The surface this antibody Fv covers is built around the end of a helix and the loop that follows it, with a short strand and parts of other helices and loops at the edges. It belongs to a GntR family transcriptional regulator from Streptomycetaceae. All structures and outcomes here are computed, and none comes from an assay.

Target: MSVRADDPRPPKVQVAAILRDEITSGGIAPGQRLDSVRALALRFGIASQTVTSALKILIEEGVIRSVPNRGYFVQSPTDDPQGSSEYQAIVKRLDEVSEAVRLLTDRVADLEGTVRRDGK

Starting Fv: VH: QVQLQQPGAELVKPGASVKLSCKASGYTFTSYHMNWVKQRPGQGLEWIGNISPASGDTHYNEKFKNKATLTVDTSSSTAYMQLSSLTSDDSAVYYCANFPSDSAYWGQGTLVTVSA VL: DIVMTQAAPSVPVTPGESVSISCRSSKSLLYLLGINLLYWFLQRPGQSPQLLIYRASDRGSGVPDRFSGSGSGTAFTLRISRVEAEDVGVYYCLQSAQLPLTFGAGTKLELK

Backbone model:
Amino acid sequence: MSVRADDPRPPKVQVAAILRDEITSGGIAPGQRLDSVRALALRFGIASQTVTSALKILIEEGVIRSVPNRGYFVQSPTDDPQGSSEYQAIVKRLDEVSEAVRLLTDRVADLEGTVRRDGK
Amino acid sequence: QVQLQQPGAELVKPGASVKLSCKASGYTFTSYHMNWVKQRPGQGLEWIGNISPASGDTHYNEKFKNKATLTVDTSSSTAYMQLSSLTSDDSAVYYCANFPSDSAYWGQGTLVTVSA
Amino acid sequence: DIVMTQAAPSVPVTPGESVSISCRSSKSLLYLLGINLLYWFLQRPGQSPQLLIYRASDRGSGVPDRFSGSGSGTAFTLRISRVEAEDVGVYYCLQSAQLPLTFGAGTKLELK
């Protein structure tokens, strides 16, 4: 994946999205060290400042953490006390609501199709 | 069109070392960590470790930290695993693999046979 | 290390049947955003493993929809509807929630 010029999002947002997807897909495991700012800048063909800005987005989201003199690491649930049970409970509830909305949307679409065919 | 090319077989003597290669093509080599996986004949899969091609940074399964050494050569898009002090327990198929997003790419594996 | 347990070493099946394969982990694989960091792979005889499922429930690119994954936390299931002869092989779960990455011992799907 690479930064695209035809994507309207700023490069920092695109890089954050690419890395977030790699982390949440399991390609970079929790507790694993991310490549350095310099290496990521070379990988994406962008300035180091833009990479730093992208990593700050991921830090604010709790996806990665910065360790002084060590670099950046994929956040582990055990490394974030507030990100443990409370956050996971909220995320679980959001997933349940999202699934219910999806199912209701499908049922409404089915009903709208039936009404359109039967009605005038 | 993504390919991870590995030699089919290596025959080696006990006590020796072997360096296994995994040549990548069809994608940007520095984008994804390269994983190495061991499979003994008729047995399951065991993760050895991985390496970032961009930085050379490595992560090892503790079981293999004194057995395997992972390196990369970005100019040839090739990852390497050196296995040292070989014994019969090291006879296995060794895979390289990466797991981008919704996909996984595996080499075809190198059969290492350690025989006196 | 996270221990991955596939309790059944083999599962006999008749073509056209639906089957389920179980995988349990010694620790939760639940990650941020409600995602479970679990893969399912199929290794057909004489071949490299191939991806079926990632994030416990998402099909890999090009994987037929008769394969589905479910479960959360420590218990996961791979379901294969309408089994075909080409589905014969060994199914492995893999966790990526914690280093080192660890596989289950595998479950062999066999035709009756």
């Amino acid at each position: 994946m690479s930064v695209r010029a035809d994507d309207p999002r700023p490069p920092k947002v695109q890089v954050a999205a690419i890395l977030r997807d790699e982390i949440t897909s399991g390609g970079i495991a929790p507790g694993q060290r991310l490549d350095s700012v310099r290496a990521l800048a070379l990988r994406f063909g962008i300035a180091s400042q833009t990479v730093t800005s992208a990593l700050k987005i991921l830090i604010e989201e709790g996806v990665i953490r910065s360790v002084p003199n060590r670099g950046y690491f994929v956040q582990s649930p055990t490394d974030d006390p507030q990100g443990s049970s409370e956050y996971q409970a909220i995320v679980k509830r959001l997933d349940e609501v999202s699934e219910a909305v999806r199912l209701l949307t499908d049922r409404v679409a089915d009903l709208e199709g039936t009404v359109r065919r039967d009605g005038k | 069109q993504v390919q991870l090319q590995q030699p089919g077989a290596e025959l080696v003597k006990p006590g020796a070392s072997v360096k296994l290669s995994c040549k990548a093509s069809g994608y940007t080599f520095t984008s994804y960590h390269m994983n190495w996986v061991k499979q003994r004949p008729g047995q399951g899969l065991e993760w050895i470790g991985n390496i970032s091609p961009a930085s050379g940074d490595t992560h090892y399964n503790e079981k293999f930290k004194n057995k395997a050494t992972l390196t990369v050569d970005t100019s040839s898009s090739t990852a390497y695993m050196q296995l040292s002090s070989l014994t019969s327990d090291d006879s296995a198929v060794y895979y390289c693999a990466n797991f981008p997003s919704d996909s996984a790419y595996w080499g075809q594996g190198t059969l290492v046979t350690v025989s006196a | 290390d996270i221990v991955m347990t596939q309790a059944a070493p083999s599962v006999p099946v008749t073509p056209g049947e639906s089957v389920s394969i179980s995988c349990r982990s010694s620790k939760s694989l639940l990650y941020l955003l409600g995602i479970n960091l679990l893969y399912w792979f199929l290794q057909r005889p004489g071949q490299s493993p191939q991806l079926l499922i990632y994030r416990a429930s998402d099909r890999g690119s090009g994987v037929p929809d008769r394969f589905s994954g479910s479960g959360s936390g420590t218990a996961f299931t791979l379901r294969i509807s309408r089994v075909e002869a080409e589905d014969v092989g060994v199914y492995y779960c893999l966790q990526s929630a914690q280093l080192p990455l660890t596989f289950g011992a595998g479950t062999k799907l066999e035709l009756k």

Binder residues carry a VH or VL prefix and are numbered sequentially along each chain, while unprefixed residues are the target's. Each round is compared with the reference, meaning the best design so far.

Round 1 is VL Y54N, at a framework tyrosine that only grazes S25. The variant's predicted affinity sinks below the reference. The asparagine grazes S25 too, while VL Y39 loses its packing against G26 and VH Y32 picks up E22. So little direct contact explains little, but the ring may support neighbouring binder residues.

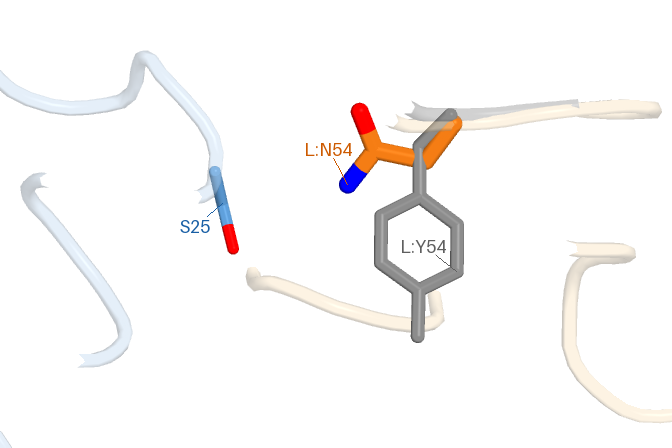
VL Y54N beside S25, with the old binder laid onto the new pose; in the close-ups, old side chains are gray, new ones orange and target residues blue. Dashes in these pictures mark polar contacts in a single prediction; a bond that most other predictions lack is treated as absent in the text.

Round 2 tries VH D57N in CDR-H2, where the aspartate forms a salt bridge with the target's R33. With the asparagine in place, the binder is predicted to match the reference, which stays as it is. The new side chain merely brushes R33, L34 and D35. The salt bridge apparently adds little, as often happens when water competes for both charges.

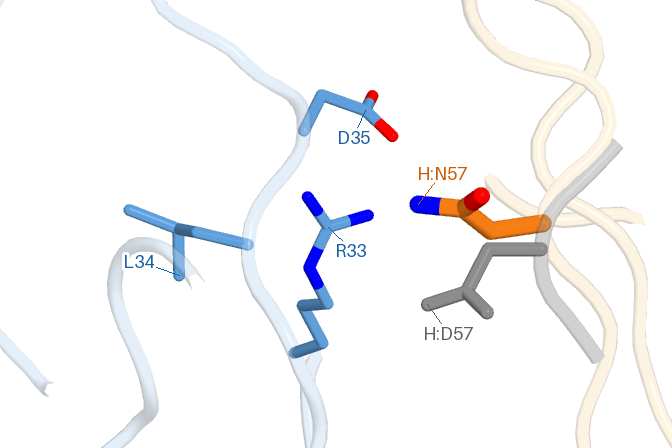
VH D57N with target residues R33, L34 and D35.

Round 3 combines VL L37Y/A97L. The CDR-L1 leucine rests against T24 and P30, and the CDR-L3 alanine hardly reaches P30. The pair improves predicted binding and becomes the reference.

VL Y37 keeps both contacts and adds G26, while VL L97 sits only loosely near P30 and P77. Nearby, VL Y39 lets go of G26, and VH H59 hydrogen-bonds to Q32 as VH H33 stops doing so. A flat ring plausibly suits the exposed backbone at a glycine, though neither mutation is tested alone.

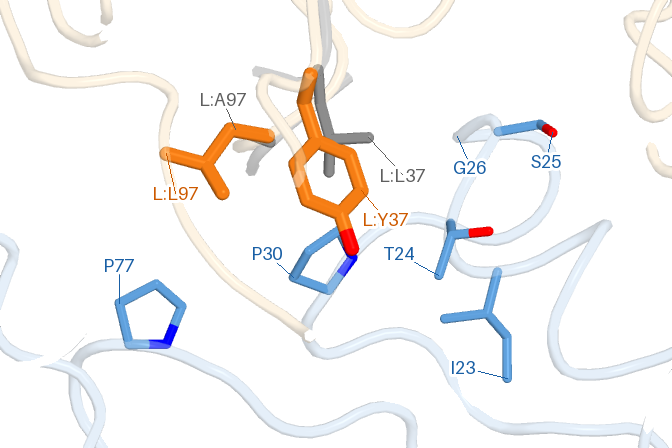
VL L37Y/A97L with I23, T24, S25, G26, P30 and P77.

Round 4 is VH S101R with VL L30I. The CDR-H3 serine hydrogen-bonds to D21 and, through backbone, to S25, and the leucine leans on Q88 and A89. This variant's affinity probably falls below the reference. The arginine makes a salt bridge with D21 and reaches M1 and E22, but the serine's hydrogen bonds go, and the isoleucine holds no lasting contact. Either loss could outweigh the new charge pair.

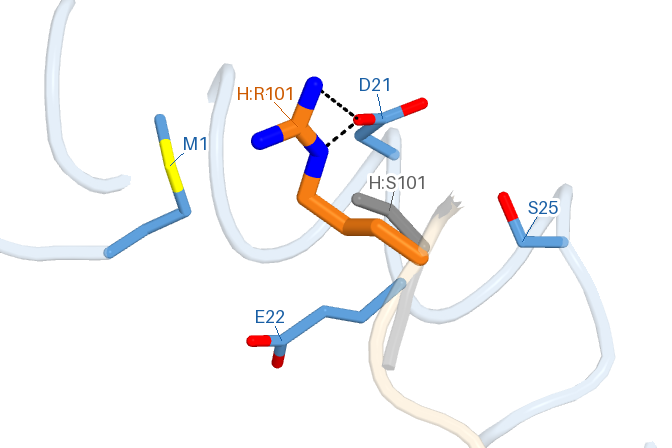
VH S101R with M1, D21, E22 and S25.

Round 5 tests VH H33R in CDR-H1, where the histidine now makes only glancing contact with G27, I28 and Q32. With this mutation, the binder is predicted to outperform the reference, so it is carried forward. The arginine lies along Q32 and hydrogen-bonds to the backbone of the target's R33. Reach is the likely advantage, since a long side chain can deliver a donor to a backbone carbonyl that histidine falls short of.

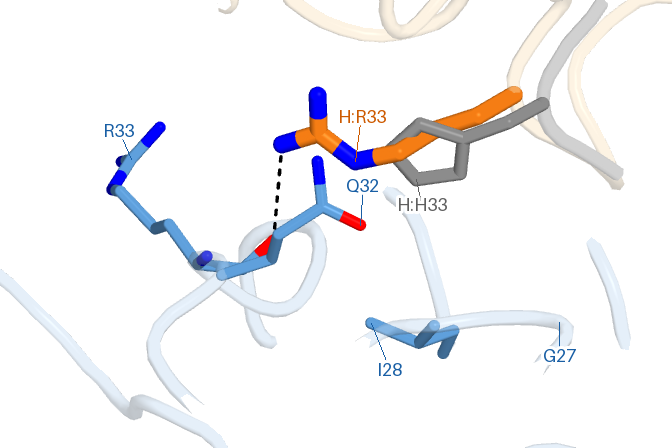
VH H33R with target residues G27, I28, Q32 and R33.

Round 6 pairs VL Y39W/R55F. The tyrosine hydrogen-bonds to the S25 backbone, and the CDR-L2 arginine forms a salt bridge with D21 and hydrogen bonds to T24 and the D21 backbone. Together the mutations weaken predicted binding sharply. The variant has no trustworthy docked position, so its contacts can't be read. Putting bulky rings in place of a hydroxyl and a charge probably leaves this polar helix end poorly matched, but the two effects can't be separated.

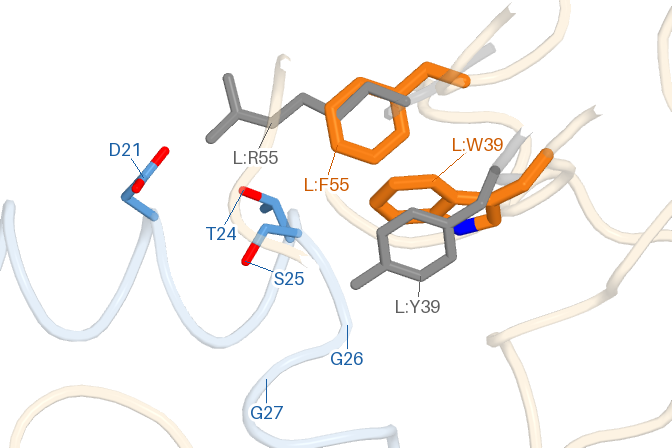
VL Y39W/R55F with D21, T24, S25, G26 and G27.

Round 7 is VL L33D, at a CDR-L1 leucine nestled against R20 and V63. The variant's predicted affinity drops far below the reference, and no reliable binding arrangement emerges. You might expect aspartate to pair with R20, but the leucine probably uses the hydrocarbon stem of that arginine, together with V63, as a greasy patch. A short carboxylate would be costly to bury there.

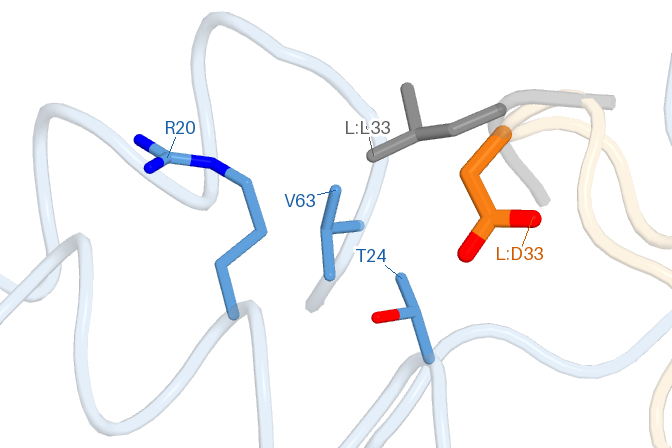
VL L33D with R20, T24 and V63, the variant laid onto the earlier design's pose.

Round 8 makes VL L32K/Y37F. The leucine contacts V63, and the tyrosine covers T24, G26 and P30. With both changes, the binder is expected to underperform the reference.

The lysine trades V63 for G62 and a salt bridge with D80, while VL Y31 loses its own hydrogen bond to D80. The phenylalanine keeps the ring's contacts and adds I23. The lysine may simply displace a useful partner, though the missing hydroxyl could also matter.

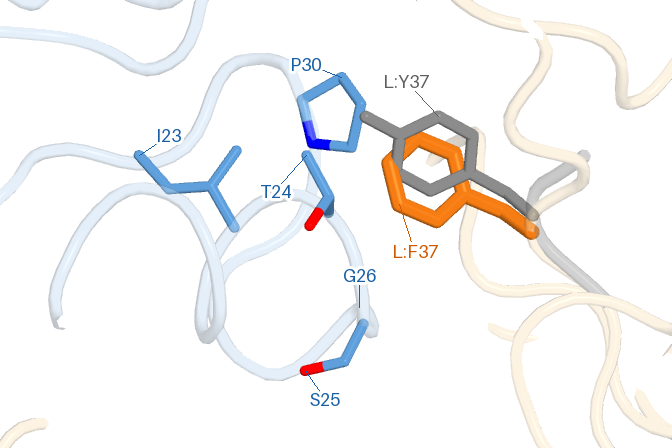
VL Y37F with I23, T24, S25, G26 and P30.

Round 9 tries VH A54D, where the CDR-H2 alanine sits against D35. The mutation weakens predicted binding. The aspartate gains hydrogen bonds to S36 and contact with A39, but it brings a negative charge close to D35, and the VH S52 hydrogen bond to D35 disappears. Repulsion probably costs more than the new bonds return.

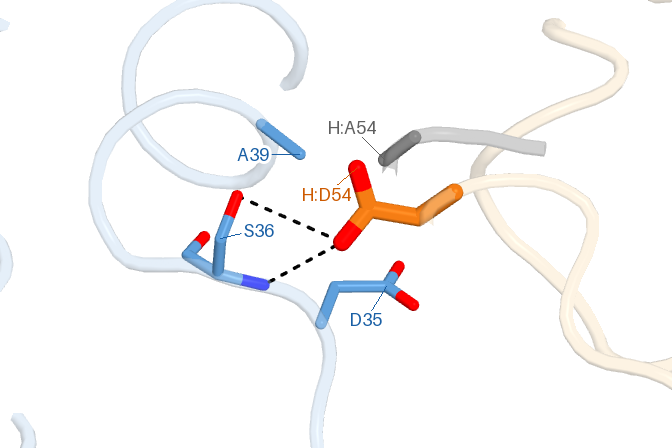
VH A54D with D35, S36 and A39.

Round 10 is VH Y32E, replacing a CDR-H1 tyrosine that lies against E22. The variant's computed affinity ends up far below the reference. The glutamate finds no stable partner, and the hydrogen bonds from VH N50 to Q32 and from VL R55 to the D21 backbone are lost. Removing the ring probably hurts in itself, and an acid near E22 may add repulsion.

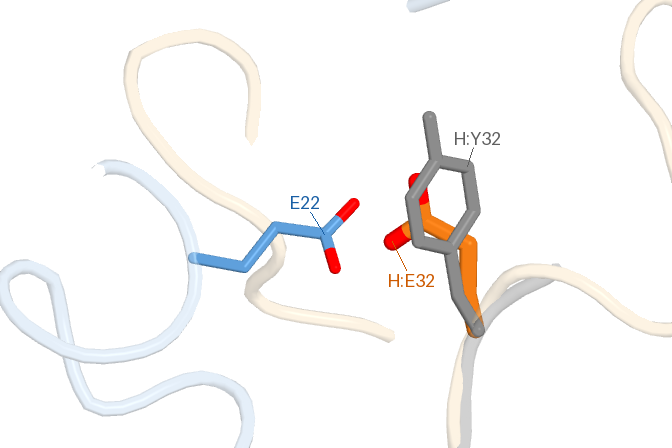
VH Y32E and E22, with the old binder laid onto the new pose.

Round 11 tests VL I35T, at a CDR-L1 isoleucine that touches T24. With threonine there, the binder is predicted to beat the reference and takes its place. The threonine keeps the contact and adds a hydrogen bond to the T24 backbone. VL L32 gains Q75, VL L33 gains T24 and VH P100 gains E22, although VH S101 loses its hydrogen bond to D21.

Carbonyls at the end of a helix often lack partners. Threonine can supply one while keeping a branched shape, which likely explains the gain.

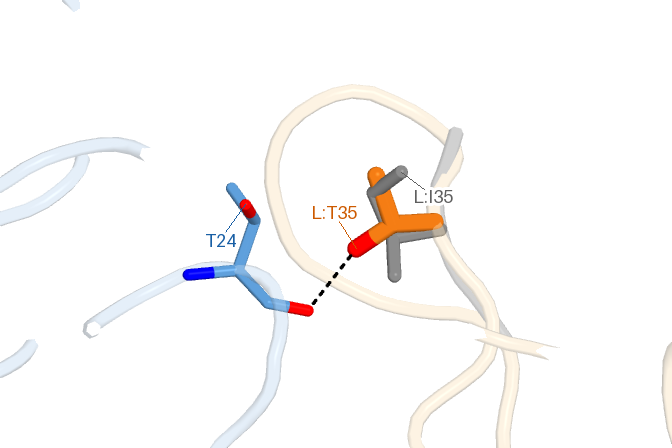
VL I35T with T24.

Round 12 combines VH N50R with VL R55V. The asparagine hydrogen-bonds to Q32, and the arginine pairs with D21, hydrogen-bonds to T24 and lies against S25. The combination greatly weakens predicted binding. VH R50 only skims Q32, VL V55 keeps just S25, and CDR-H3 loses packing against D21 and E22. Both variants lacking VL R55 fare very badly, which suggests that it is an anchor, but each carries a second mutation.

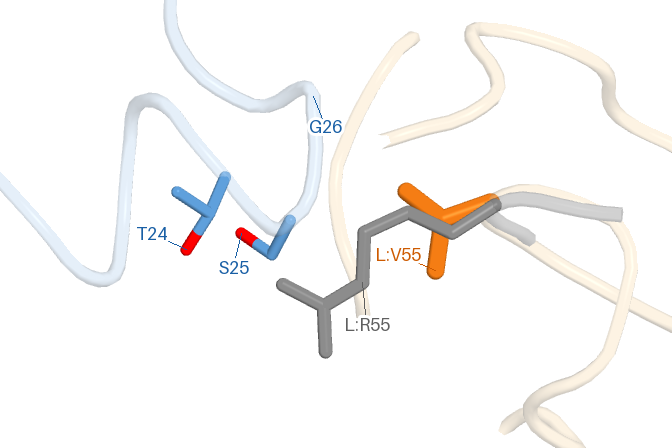
VL R55V with T24, S25 and G26, the old binder laid onto the new pose.

Round 13 returns to the framework tyrosine at the edge of S25 with VL Y54D. This variant's affinity probably slips below the reference. The aspartate gains a hydrogen bond to S25, but contacts with Q32, E22 and Q75 drop out elsewhere. Two small polar replacements have now lost ground here, which fits a supporting role for the ring.

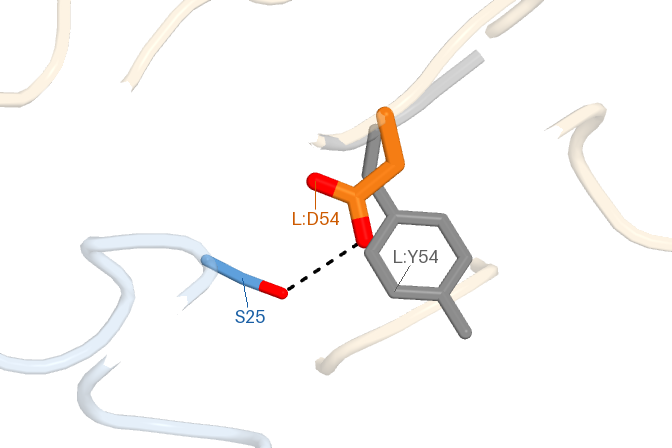
VL Y54D with S25.

Round 14 is VH Y32R with VL Y37F. In the current reference, VH Y32 hydrogen-bonds to the M1 backbone and rests on R43, while VL Y37 hydrogen-bonds to the I23 backbone and spans I23 through G26 plus P30. With these mutations, the binder is predicted to trail the reference.

The arginine settles on nothing, and the phenylalanine retains only T24 and P30. The blame can't be divided, but neither charge has served as a substitute for VH Y32, and phenylalanine cannot make the bond to I23.

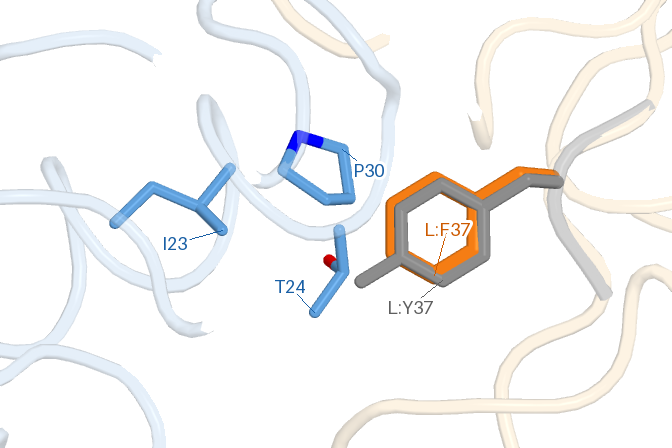
VL Y37F with I23, T24 and P30, the old binder laid onto the new pose.

Round 15 tries VL L99V in CDR-L3, where the leucine contacts A29 and Q32. The mutation has essentially no effect on predicted binding and isn't kept. The shorter valine scarcely reaches Q32, and VH N50 loses its hydrogen bond to that residue. These contacts seem to contribute little.

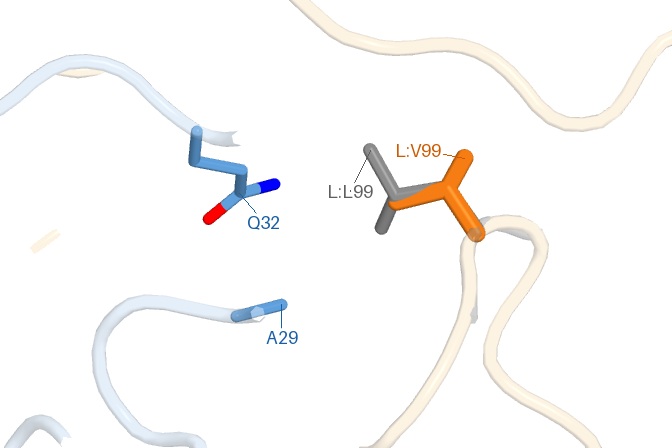
VL L99V with A29 and Q32.

Round 16 is VH F99Q, at a CDR-H3 phenylalanine in faint contact with G27. The variant's predicted affinity falls below the reference. The glutamine stays marginal, near S25 and G27. New hydrogen bonds form elsewhere to D21 and the G26 backbone, but CDR-H3 loses packing against D21 and E22. The direct contacts don't explain the result, though the ring may help shape the loop.

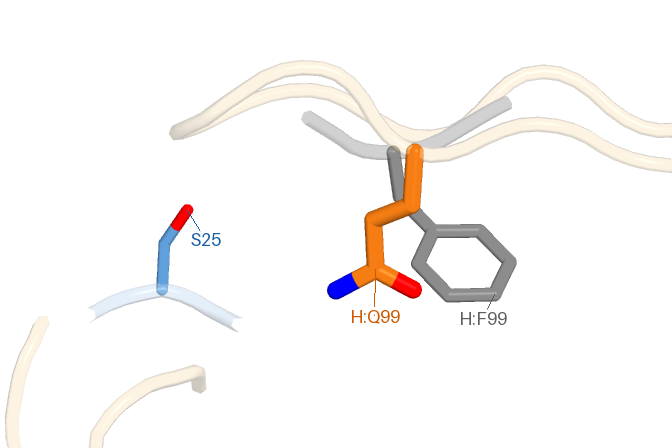
VH F99Q with S25.

The best design overall is the round 11 reference, carrying VH H33R and VL I35T/L37Y/A97L. It has a confidently modelled interface and is predicted to bind far better than the starting Fv.

Final Fv: VH: QVQLQQPGAELVKPGASVKLSCKASGYTFTSYRMNWVKQRPGQGLEWIGNISPASGDTHYNEKFKNKATLTVDTSSSTAYMQLSSLTSDDSAVYYCANFPSDSAYWGQGTLVTVSA VL: DIVMTQAAPSVPVTPGESVSISCRSSKSLLYLLGTNYLYWFLQRPGQSPQLLIYRASDRGSGVPDRFSGSGSGTAFTLRISRVEAEDVGVYYCLQSLQLPLTFGAGTKLELK

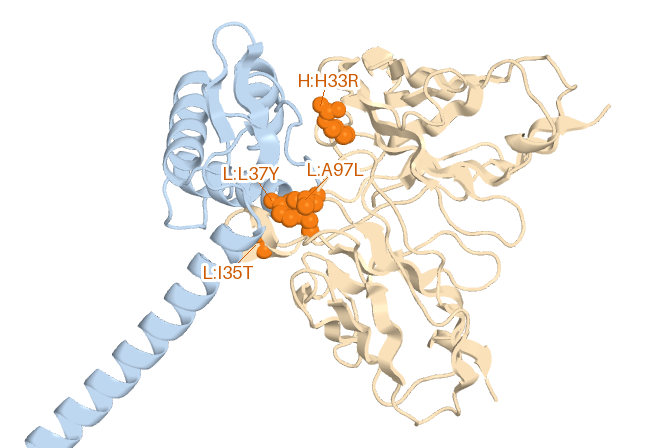
The whole final complex, with the target pale blue, the binder pale orange and the side chains that differ from the start as orange spheres.

For this target, the predictions favor hydrogen bonds to exposed backbone, backed by close packing. Around the helix end from D21 to G26, that means a small hydroxyl side chain at VL 35 and probably tyrosines at VL 37 and VL 39, with arginine at VL 55 facing D21. Along the following loop, they favor a long donor at VH 33 that reaches the backbone of the target's R33. The R20 and V63 patch calls for a hydrophobic residue at VL 33, and rings are preferred at VH 32, VH 99 and VL 54, even though the latter two hardly meet the target. VH 57 and VL 99 tolerate conservative changes.

The predictions argue against acids beside D35, E22 or the hydrophobic patch, and against giving up established packing or hydrogen bonds just to gain a salt bridge.